Biochemist: The target is a polymerase beta nucleotidyltransferase domain-containing protein from the Bacteroidota/Chlorobiota group: MKIDEKNINRIKKLCKQYKVKTFSAFGSVTREDFKSDSDIDFVVDFEENDPFIYTDLYFQLKEKLEKLLKRQIDLIEERGIKNTYFRKELDNTKILIYGQQN

The starting binder is a nanobody, numbered sequentially like the target: EVQLLESGGGEVQPGGSLRLSCAASGFTFSSYAMSWYRQAPGKQREWVSTILSDGRTYYAESVKGRFTISRDNAKNTLYLQMSSLRAEDTAVYYCATTGSPDPYGLSERFLKYWGQGTLVTVKP

Structure prediction before any mutation:
Amino acid sequence: MKIDEKNINRIKKLCKQYKVKTFSAFGSVTREDFKSDSDIDFVVDFEENDPFIYTDLYFQLKEKLEKLLKRQIDLIEERGIKNTYFRKELDNTKILIYGQQN
Amino acid sequence: EVQLLESGGGEVQPGGSLRLSCAASGFTFSSYAMSWYRQAPGKQREWVSTILSDGRTYYAESVKGRFTISRDNAKNTLYLQMSSLRAEDTAVYYCATTGSPDPYGLSERFLKYWGQGTLVTVKP
């Protein structure tokens, strides 16, 4: 994991604030090929079931994470993943930051 | 067939304004979230703004207060009003949408339909 412990703890606080169900990193940030100009890839799910409120939480969290990490992020909505090959690759490589995996 | 066609790009001086349009066809426009993205030469494509089917708007920090996204559902048209333009805003601007009205899937990876783009150049 190429995110330091101080920032991981700050991410966990944001996840609690926005009632995140699960939050994981994937892609280059979890590997040695991470570069200073790489986007950071996360996957998120929220407890919320109202799609309108869910979307508002998504954009609020995205904004806070980009400010915290001082770079663009690719924030993937767990519920939007429909490609089974991407799903399998994600599940094999992701690193849980917050919450419990189902 | 879903089609998205951007227009309104051009050259402009710093501090100037432009209005981009995206004509949409082949789907029920009013039911879909619509987004603007931009890509400067040699850079990754970046999110600019999103407008939901219910009219809620969201903006990247770099454009807040300068750009306004809007939609006209009667004309099936998405707009981006850009003001106080800077050299950093030089890019090809794309409109994009998902393959369904499902509200989950606003990440760039889930945007199925993209226009060809319109170039905005802010002169030094």

All structures and binding effects here are computational predictions, not measurements.

The first step pairs L52I in CDR2 with S107M in CDR3. Binder L52 touches target T55, while S107 touches target I76 and hydrogen-bonds to D74 and, through the backbone, E77. How does the variant fare against the starting design?

Structural biologist: It is predicted to fare far worse, so neither edit stays. No reliable binding arrangement emerges. Methionine cannot replace serine's hydroxyl bond and may crowd the site, but either edit could be responsible.

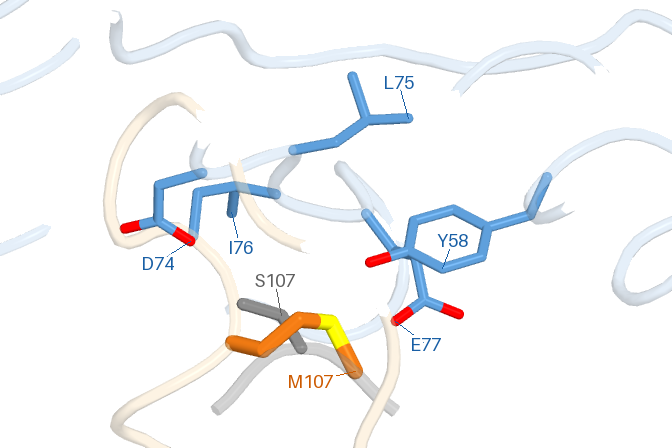
S107M is laid onto the earlier pose, with the old side chain gray, the new one orange, and target residues including D74, I76 and E77 blue. In every panel, a dashed line is a polar contact in that particular model; the text counts only contacts that most of the models share.

Biochemist: Binder L106 rests against target T55 and F59 and makes a backbone hydrogen bond to E77. Does L106E weaken or strengthen the association?

Structural biologist: It greatly weakens the predicted association and is dropped. The binder has no convincing placement, probably because burying a carboxylate against the ring of target F59 is costly.

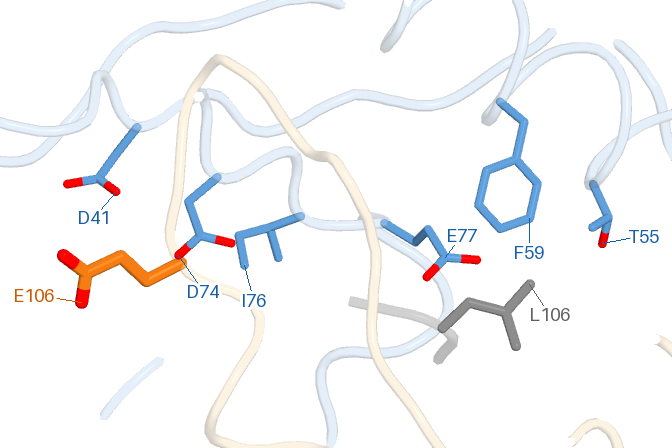
L106E is overlaid on the earlier pose beside target T55, F59 and E77.

Biochemist: Binder Y104 lies against target P51, Y54 and R79, and hydrogen-bonds to that arginine. Does Y104N reduce affinity?

Structural biologist: Yes, predicted affinity falls sharply, so tyrosine stays. The new contacts are uncertain, but asparagine is probably too small and polar to cover the surface that the ring does.

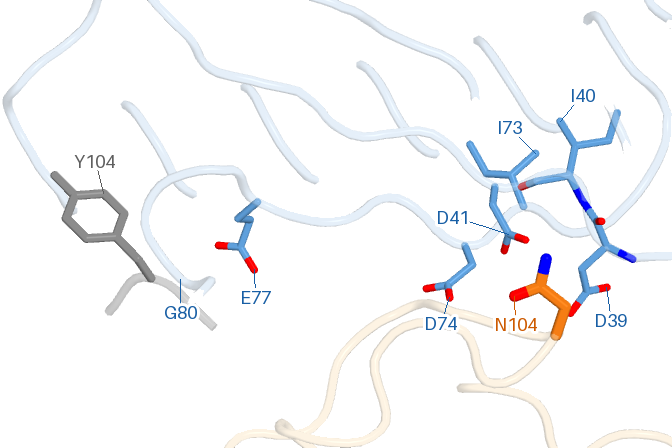
Y104N is superimposed on the earlier pose, with target D39, D41, D74 and E77 among the residues drawn.

Biochemist: Binder P103 touches target P51. In the model, does P103Y tighten or loosen the complex?

Structural biologist: Neither; modelled binding is about the same, and proline stays. The tyrosine finds no lasting partner, binder D54 and R56 lose contact with target F52, and binder D102 loses its salt bridge to target K82. Those contacts seem dispensable in this setting.

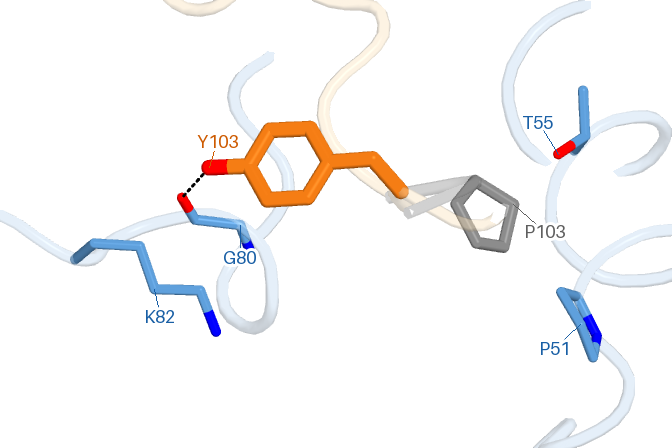
P103Y is shown with target P51, T55, G80 and K82.

Biochemist: The next step combines Y58M with S107M. Binder Y58 hydrogen-bonds to target D56 and touches both D56 and F59; binder S107 meets target D74, I76 and E77. How does this compare with the best design so far?

Structural biologist: It fares far worse in the prediction and is discarded, with no dependable picture of the complex. Each edit removes a hydroxyl that bonds to a target aspartate. Both variants containing S107M do badly, which casts suspicion on it without isolating it.

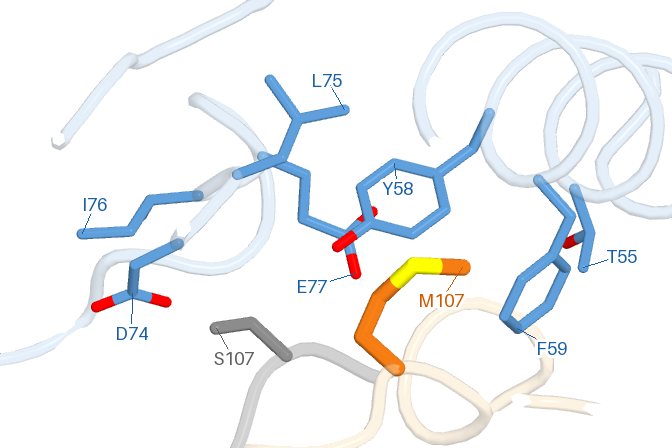
S107M is shown with target Y58, D74, I76 and E77.

Biochemist: Binder R109 forms salt bridges with target D41 and D74 and lies along F26 and I76. Does R109W weaken or strengthen the association?

Structural biologist: It is predicted to weaken it severely, so arginine stays. The binder takes up no clear position. Losing the salt bridges or accommodating a bulky indole might matter, but there are no trustworthy contacts to judge from.

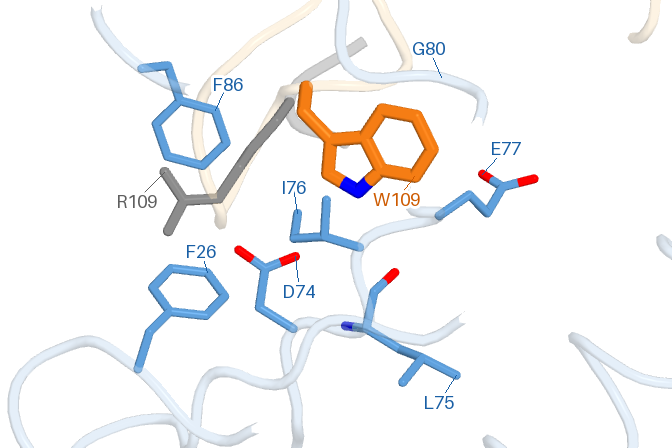
R109W is laid onto the earlier pose near target F26, D74, I76 and F86.

Biochemist: Now R109W comes with Y104F, removing both those salt bridges and the binder hydroxyl at the contact with target R79. Does the pair reduce affinity?

Structural biologist: Yes, computed affinity drops relative to the best design so far, and the pair is set aside. Binder F104 still touches target Y54 and R79 but loses P51 and the hydrogen bond. Binder W109 meets target I76 and F86. Target D74 loses its bond to binder S107 and has the like charge of binder E108 nearby, which probably hurts. The contacts don't explain why the loss is milder than with R109W alone.

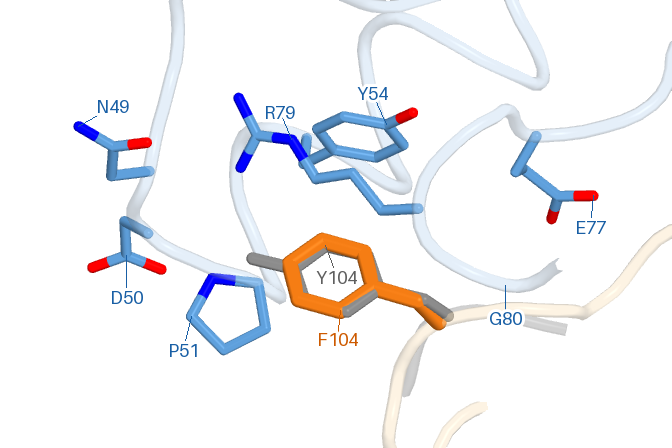
Y104F is shown with target P51, Y54 and R79.

Biochemist: In the model, does Y104K, replacing the ring against target P51, Y54 and R79, tighten or loosen the complex?

Structural biologist: It loosens the modelled complex greatly and is rejected. No credible binding mode appears. Lysine would bring a positive charge near target R79 and, like asparagine, lacks the flat aromatic face this patch seems to prefer.

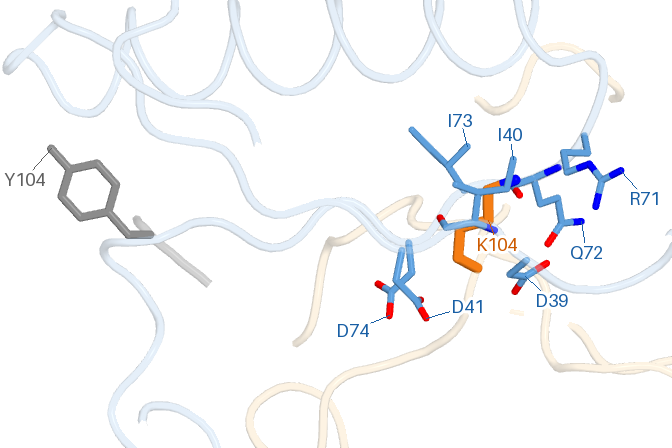
Y104K is overlaid on the earlier pose, with target D39, D41, Q72 and D74 among the residues drawn.

Biochemist: Next come S53Y and R109H. Binder S53 has no stable target contact, while R109 reaches target F26, D41, D74 and I76. How does this variant fare?

Structural biologist: It is predicted to fare better and becomes the best design so far. Binder H109 sits against target I76 and F86, while Y53 finds no regular partner. Binder Q44 gains contact with target S38, and binder F110 with target E77. The arginine's salt bridges are evidently not essential, and a compact ring may fit better than tryptophan, though S53Y could also contribute indirectly.

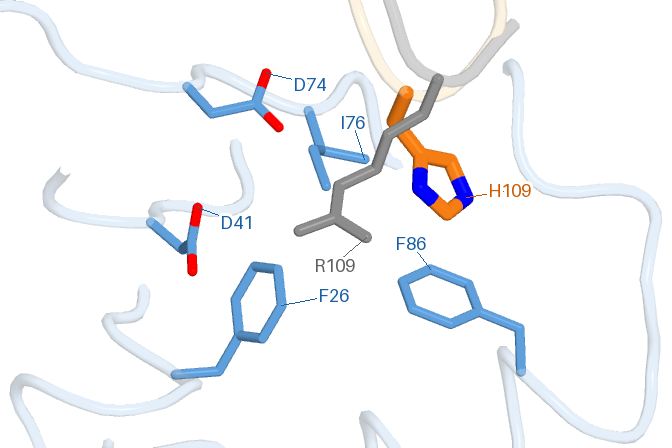
R109H is shown with target F26, D41, D74, I76 and F86.

Biochemist: On that design, binder D54 only grazes target F52, and binder E108 only brushes target D74. Do D54N and E108R together weaken or strengthen the association?

Structural biologist: They weaken the predicted association greatly, and neither is kept. The complex becomes too uncertain to read, and such marginal starting contacts don't explain so large a loss.

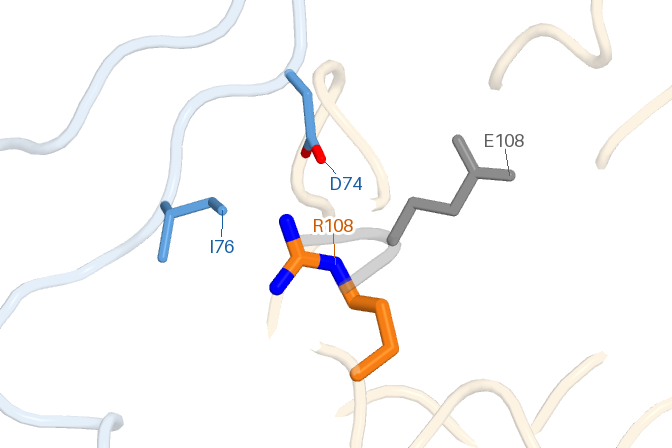
E108R is superimposed on the earlier pose beside target D74 and I76.

Biochemist: E108R, beside target D74, now comes with G105V. Binder G105 makes a backbone hydrogen bond to target E77. Does this pair reduce affinity?

Structural biologist: No, predicted affinity increases, and both edits carry forward. Binder V105 keeps the backbone bond and touches target G80. Binder R108 forms a salt bridge with target D39 and lies against D74, bonding to it through the backbone. A positive residue plausibly suits this acidic patch, although neither edit is isolated. The contrast suggests that D54N hurts in the previous step, or that R108 needs V105.

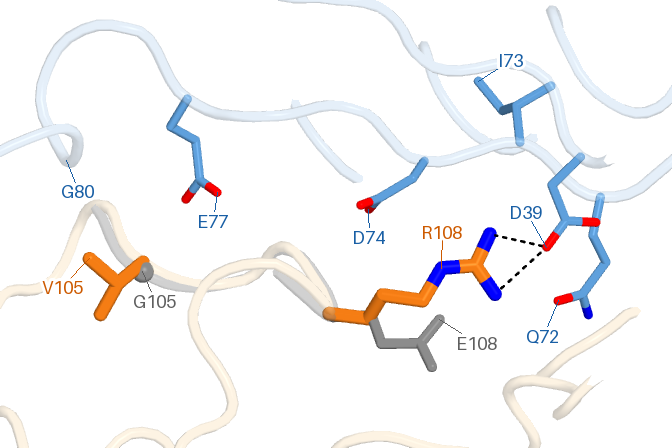
E108R and G105V are shown with target D39, D74, E77 and G80.

Biochemist: Binder Y32, in CDR1, makes no consistent contact with the target. Does Y32V tighten or loosen the modelled complex?

Structural biologist: It tightens the modelled complex and joins the best design so far. Valine has no stable target contact either, so the interface offers no explanation. An effect on the neighbouring loops is possible.

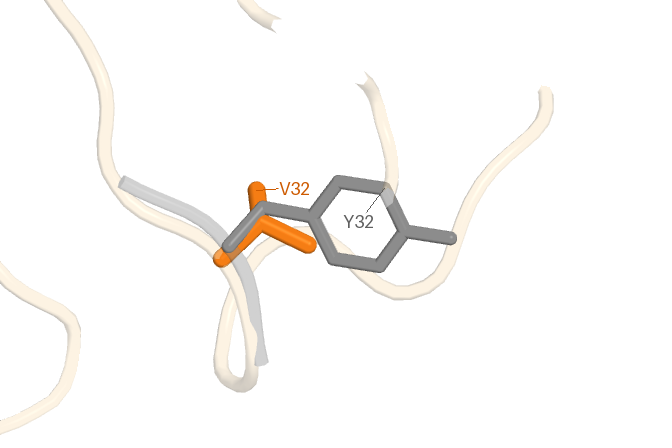
Y32V is shown with no target residue close enough to draw.

Biochemist: Binder L106 now nestles among target T55, Y58, F59 and E77, keeping its backbone bond to E77. How does L106V fare?

Structural biologist: It fares worse in the prediction, so leucine stays. Valine keeps the backbone bond and touches target Y58 and F59, but no longer fits against T55 or E77. Hydrogen bonds from binder Y104, V105 and S107 to target R79, E77 and D74, respectively, disappear, though S107 gains one to E77. The shorter, branched side chain probably underfills the site and shifts the loop.

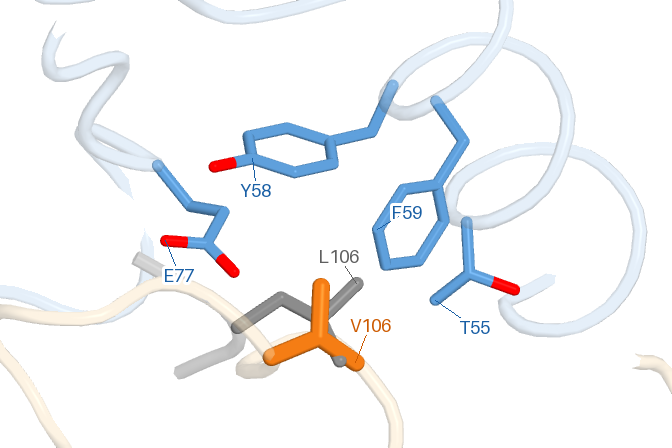
L106V is shown with target T55, Y58, F59 and E77.

Biochemist: Binder R56 leans on target F52, hydrogen-bonds to its backbone and forms a salt bridge with D56. Binder V105 has its backbone bond to target E77. Do R56G and V105L weaken or strengthen the association?

Structural biologist: They weaken the computed association and are dropped. Binder G56 scarcely reaches target F52, and binder L105 touches target G80 but loses the E77 bond. Binder L52 and Y58 pick up contacts with target F52, yet that tyrosine trades its hydrogen bond to target D56 for simple contact, and binder W47 loses target K62 and Q72. Removing the arginine is a plausible cause, though V105L may share the blame.

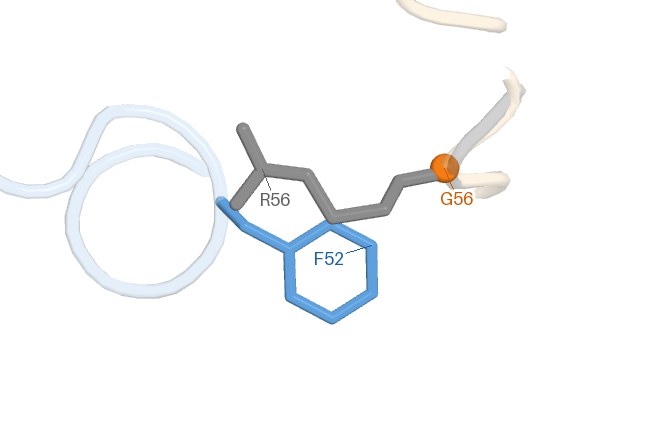
R56G is shown beside target F52, with the old binder laid onto the new pose.

Biochemist: The next step makes Y53N and F110L. Binder Y53 has no regular partner, while F110 covers target I76, E77, G80 and I81. Does affinity decrease?

Structural biologist: Yes, it is expected to decrease, so neither edit stays. Binder L110 retains only target I76 and G80. Binder S107 swaps a hydrogen bond from target D74 to E77, while binder H109 picks up D74. Leucine may cover this surface less well, but an indirect effect of Y53N remains possible.

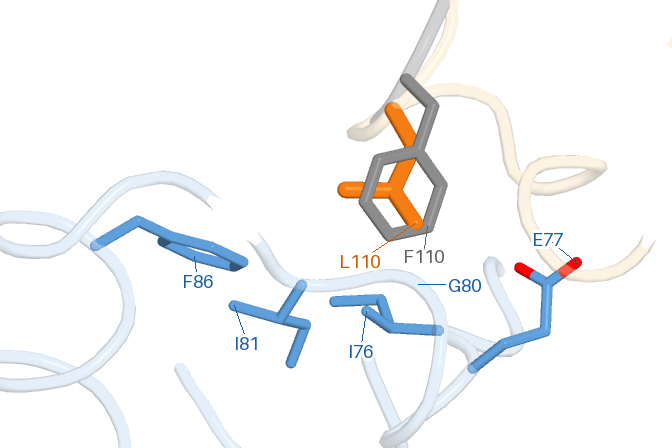
F110L is shown with target I76, E77, G80, I81 and F86.

Biochemist: Now F110L comes with R56K, changing that same ring and the binder arginine that holds target F52 and D56. Does the modelled complex tighten or loosen?

Structural biologist: The modelled complex loosens greatly, and the pair is rejected. Binder K56 keeps the salt bridge to target D56 but loses F52, while binder L110 keeps the phenylalanine's partners this time. Despite some new contacts, including a salt bridge from binder R108 to target D74, binder Y104 loses target P51, and binder V105 and S107 lose their bonds to target E77 and D74. Charge alone may be insufficient at binder position 56, though the two edits cannot be separated.

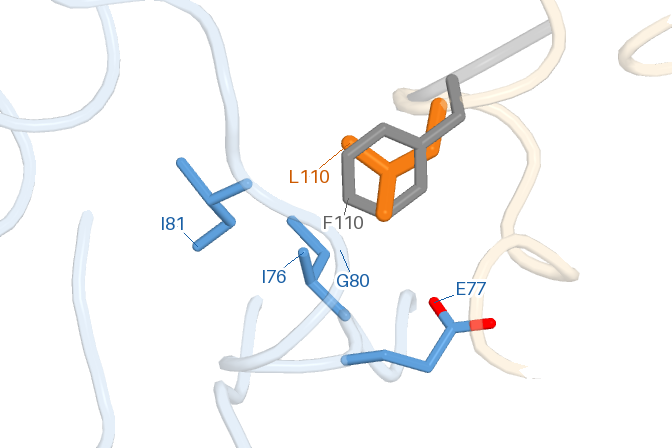
F110L is shown with target I76, E77, G80 and I81.

Biochemist: Binder L106 sits among target T55, Y58, F59 and E77, and binder H109 against target I76 and F86. How does L106K with H109M fare?

Structural biologist: It is predicted to fare far worse and is not kept. No well-defined complex forms. As with glutamate, a charge at binder position 106 probably suits the aromatic surroundings poorly, though losing the histidine ring may add to the damage.

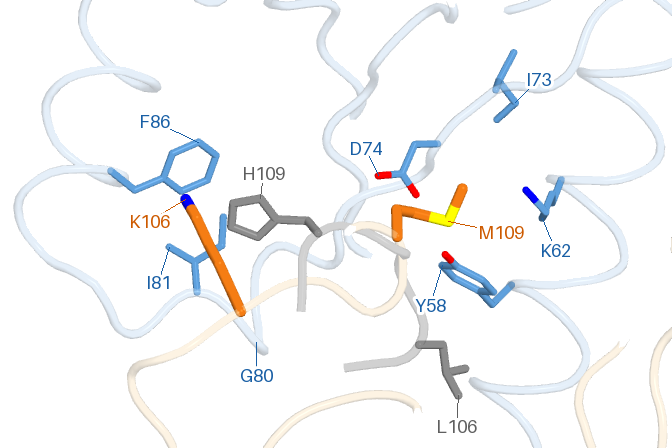
L106K and H109M are laid onto the earlier pose with target Y58, K62, D74 and F86.

Biochemist: Which design is best overall?

Structural biologist: The one carrying Y32V, S53Y, G105V, E108R and R109H. It is predicted to bind far better than the start, with a confidently modelled interface: EVQLLESGGGEVQPGGSLRLSCAASGFTFSSVAMSWYRQAPGKQREWVSTILYDGRTYYAESVKGRFTISRDNAKNTLYLQMSSLRAEDTAVYYCATTGSPDPYVLSRHFLKYWGQGTLVTVKP

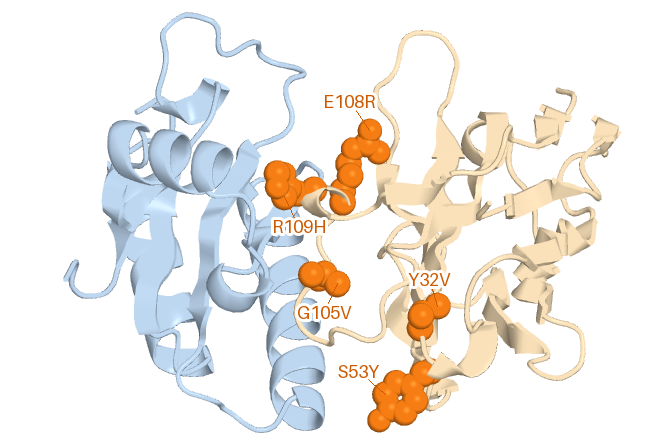
The final complex shows the target in pale blue and the binder in pale orange, with side chains that differ from the start as orange spheres.

Biochemist: What does this target want from a binder?

Structural biologist: The predictions favor a CDR3 that hydrogen-bonds through the backbone to target D74 and E77, with close-fitting side chains around it. That means tyrosine at binder 104 against target P51, Y54 and R79, leucine at 106 against target T55, Y58 and F59, and probably serine at 107 to bond to target D74. Paired edits also point to a compact ring at binder 109 and phenylalanine at 110, both on target I76. Binder V105 and R108 are favored together, although their contacts with target G80 and D39 don't persist in the final model.

Outside CDR3, the favored design keeps binder R56 on target F52 and D56, binder Y58 on target D56 and F59, and framework W47 on target F59 and K62. Binder V32 helps for reasons the contacts don't reveal. The predictions argue against charging or shortening binder 106 and against removing the ring at 104. Less certainly, they disfavor methionine at 107, tryptophan at 109, leucine at 110 and replacing the arginine at 56.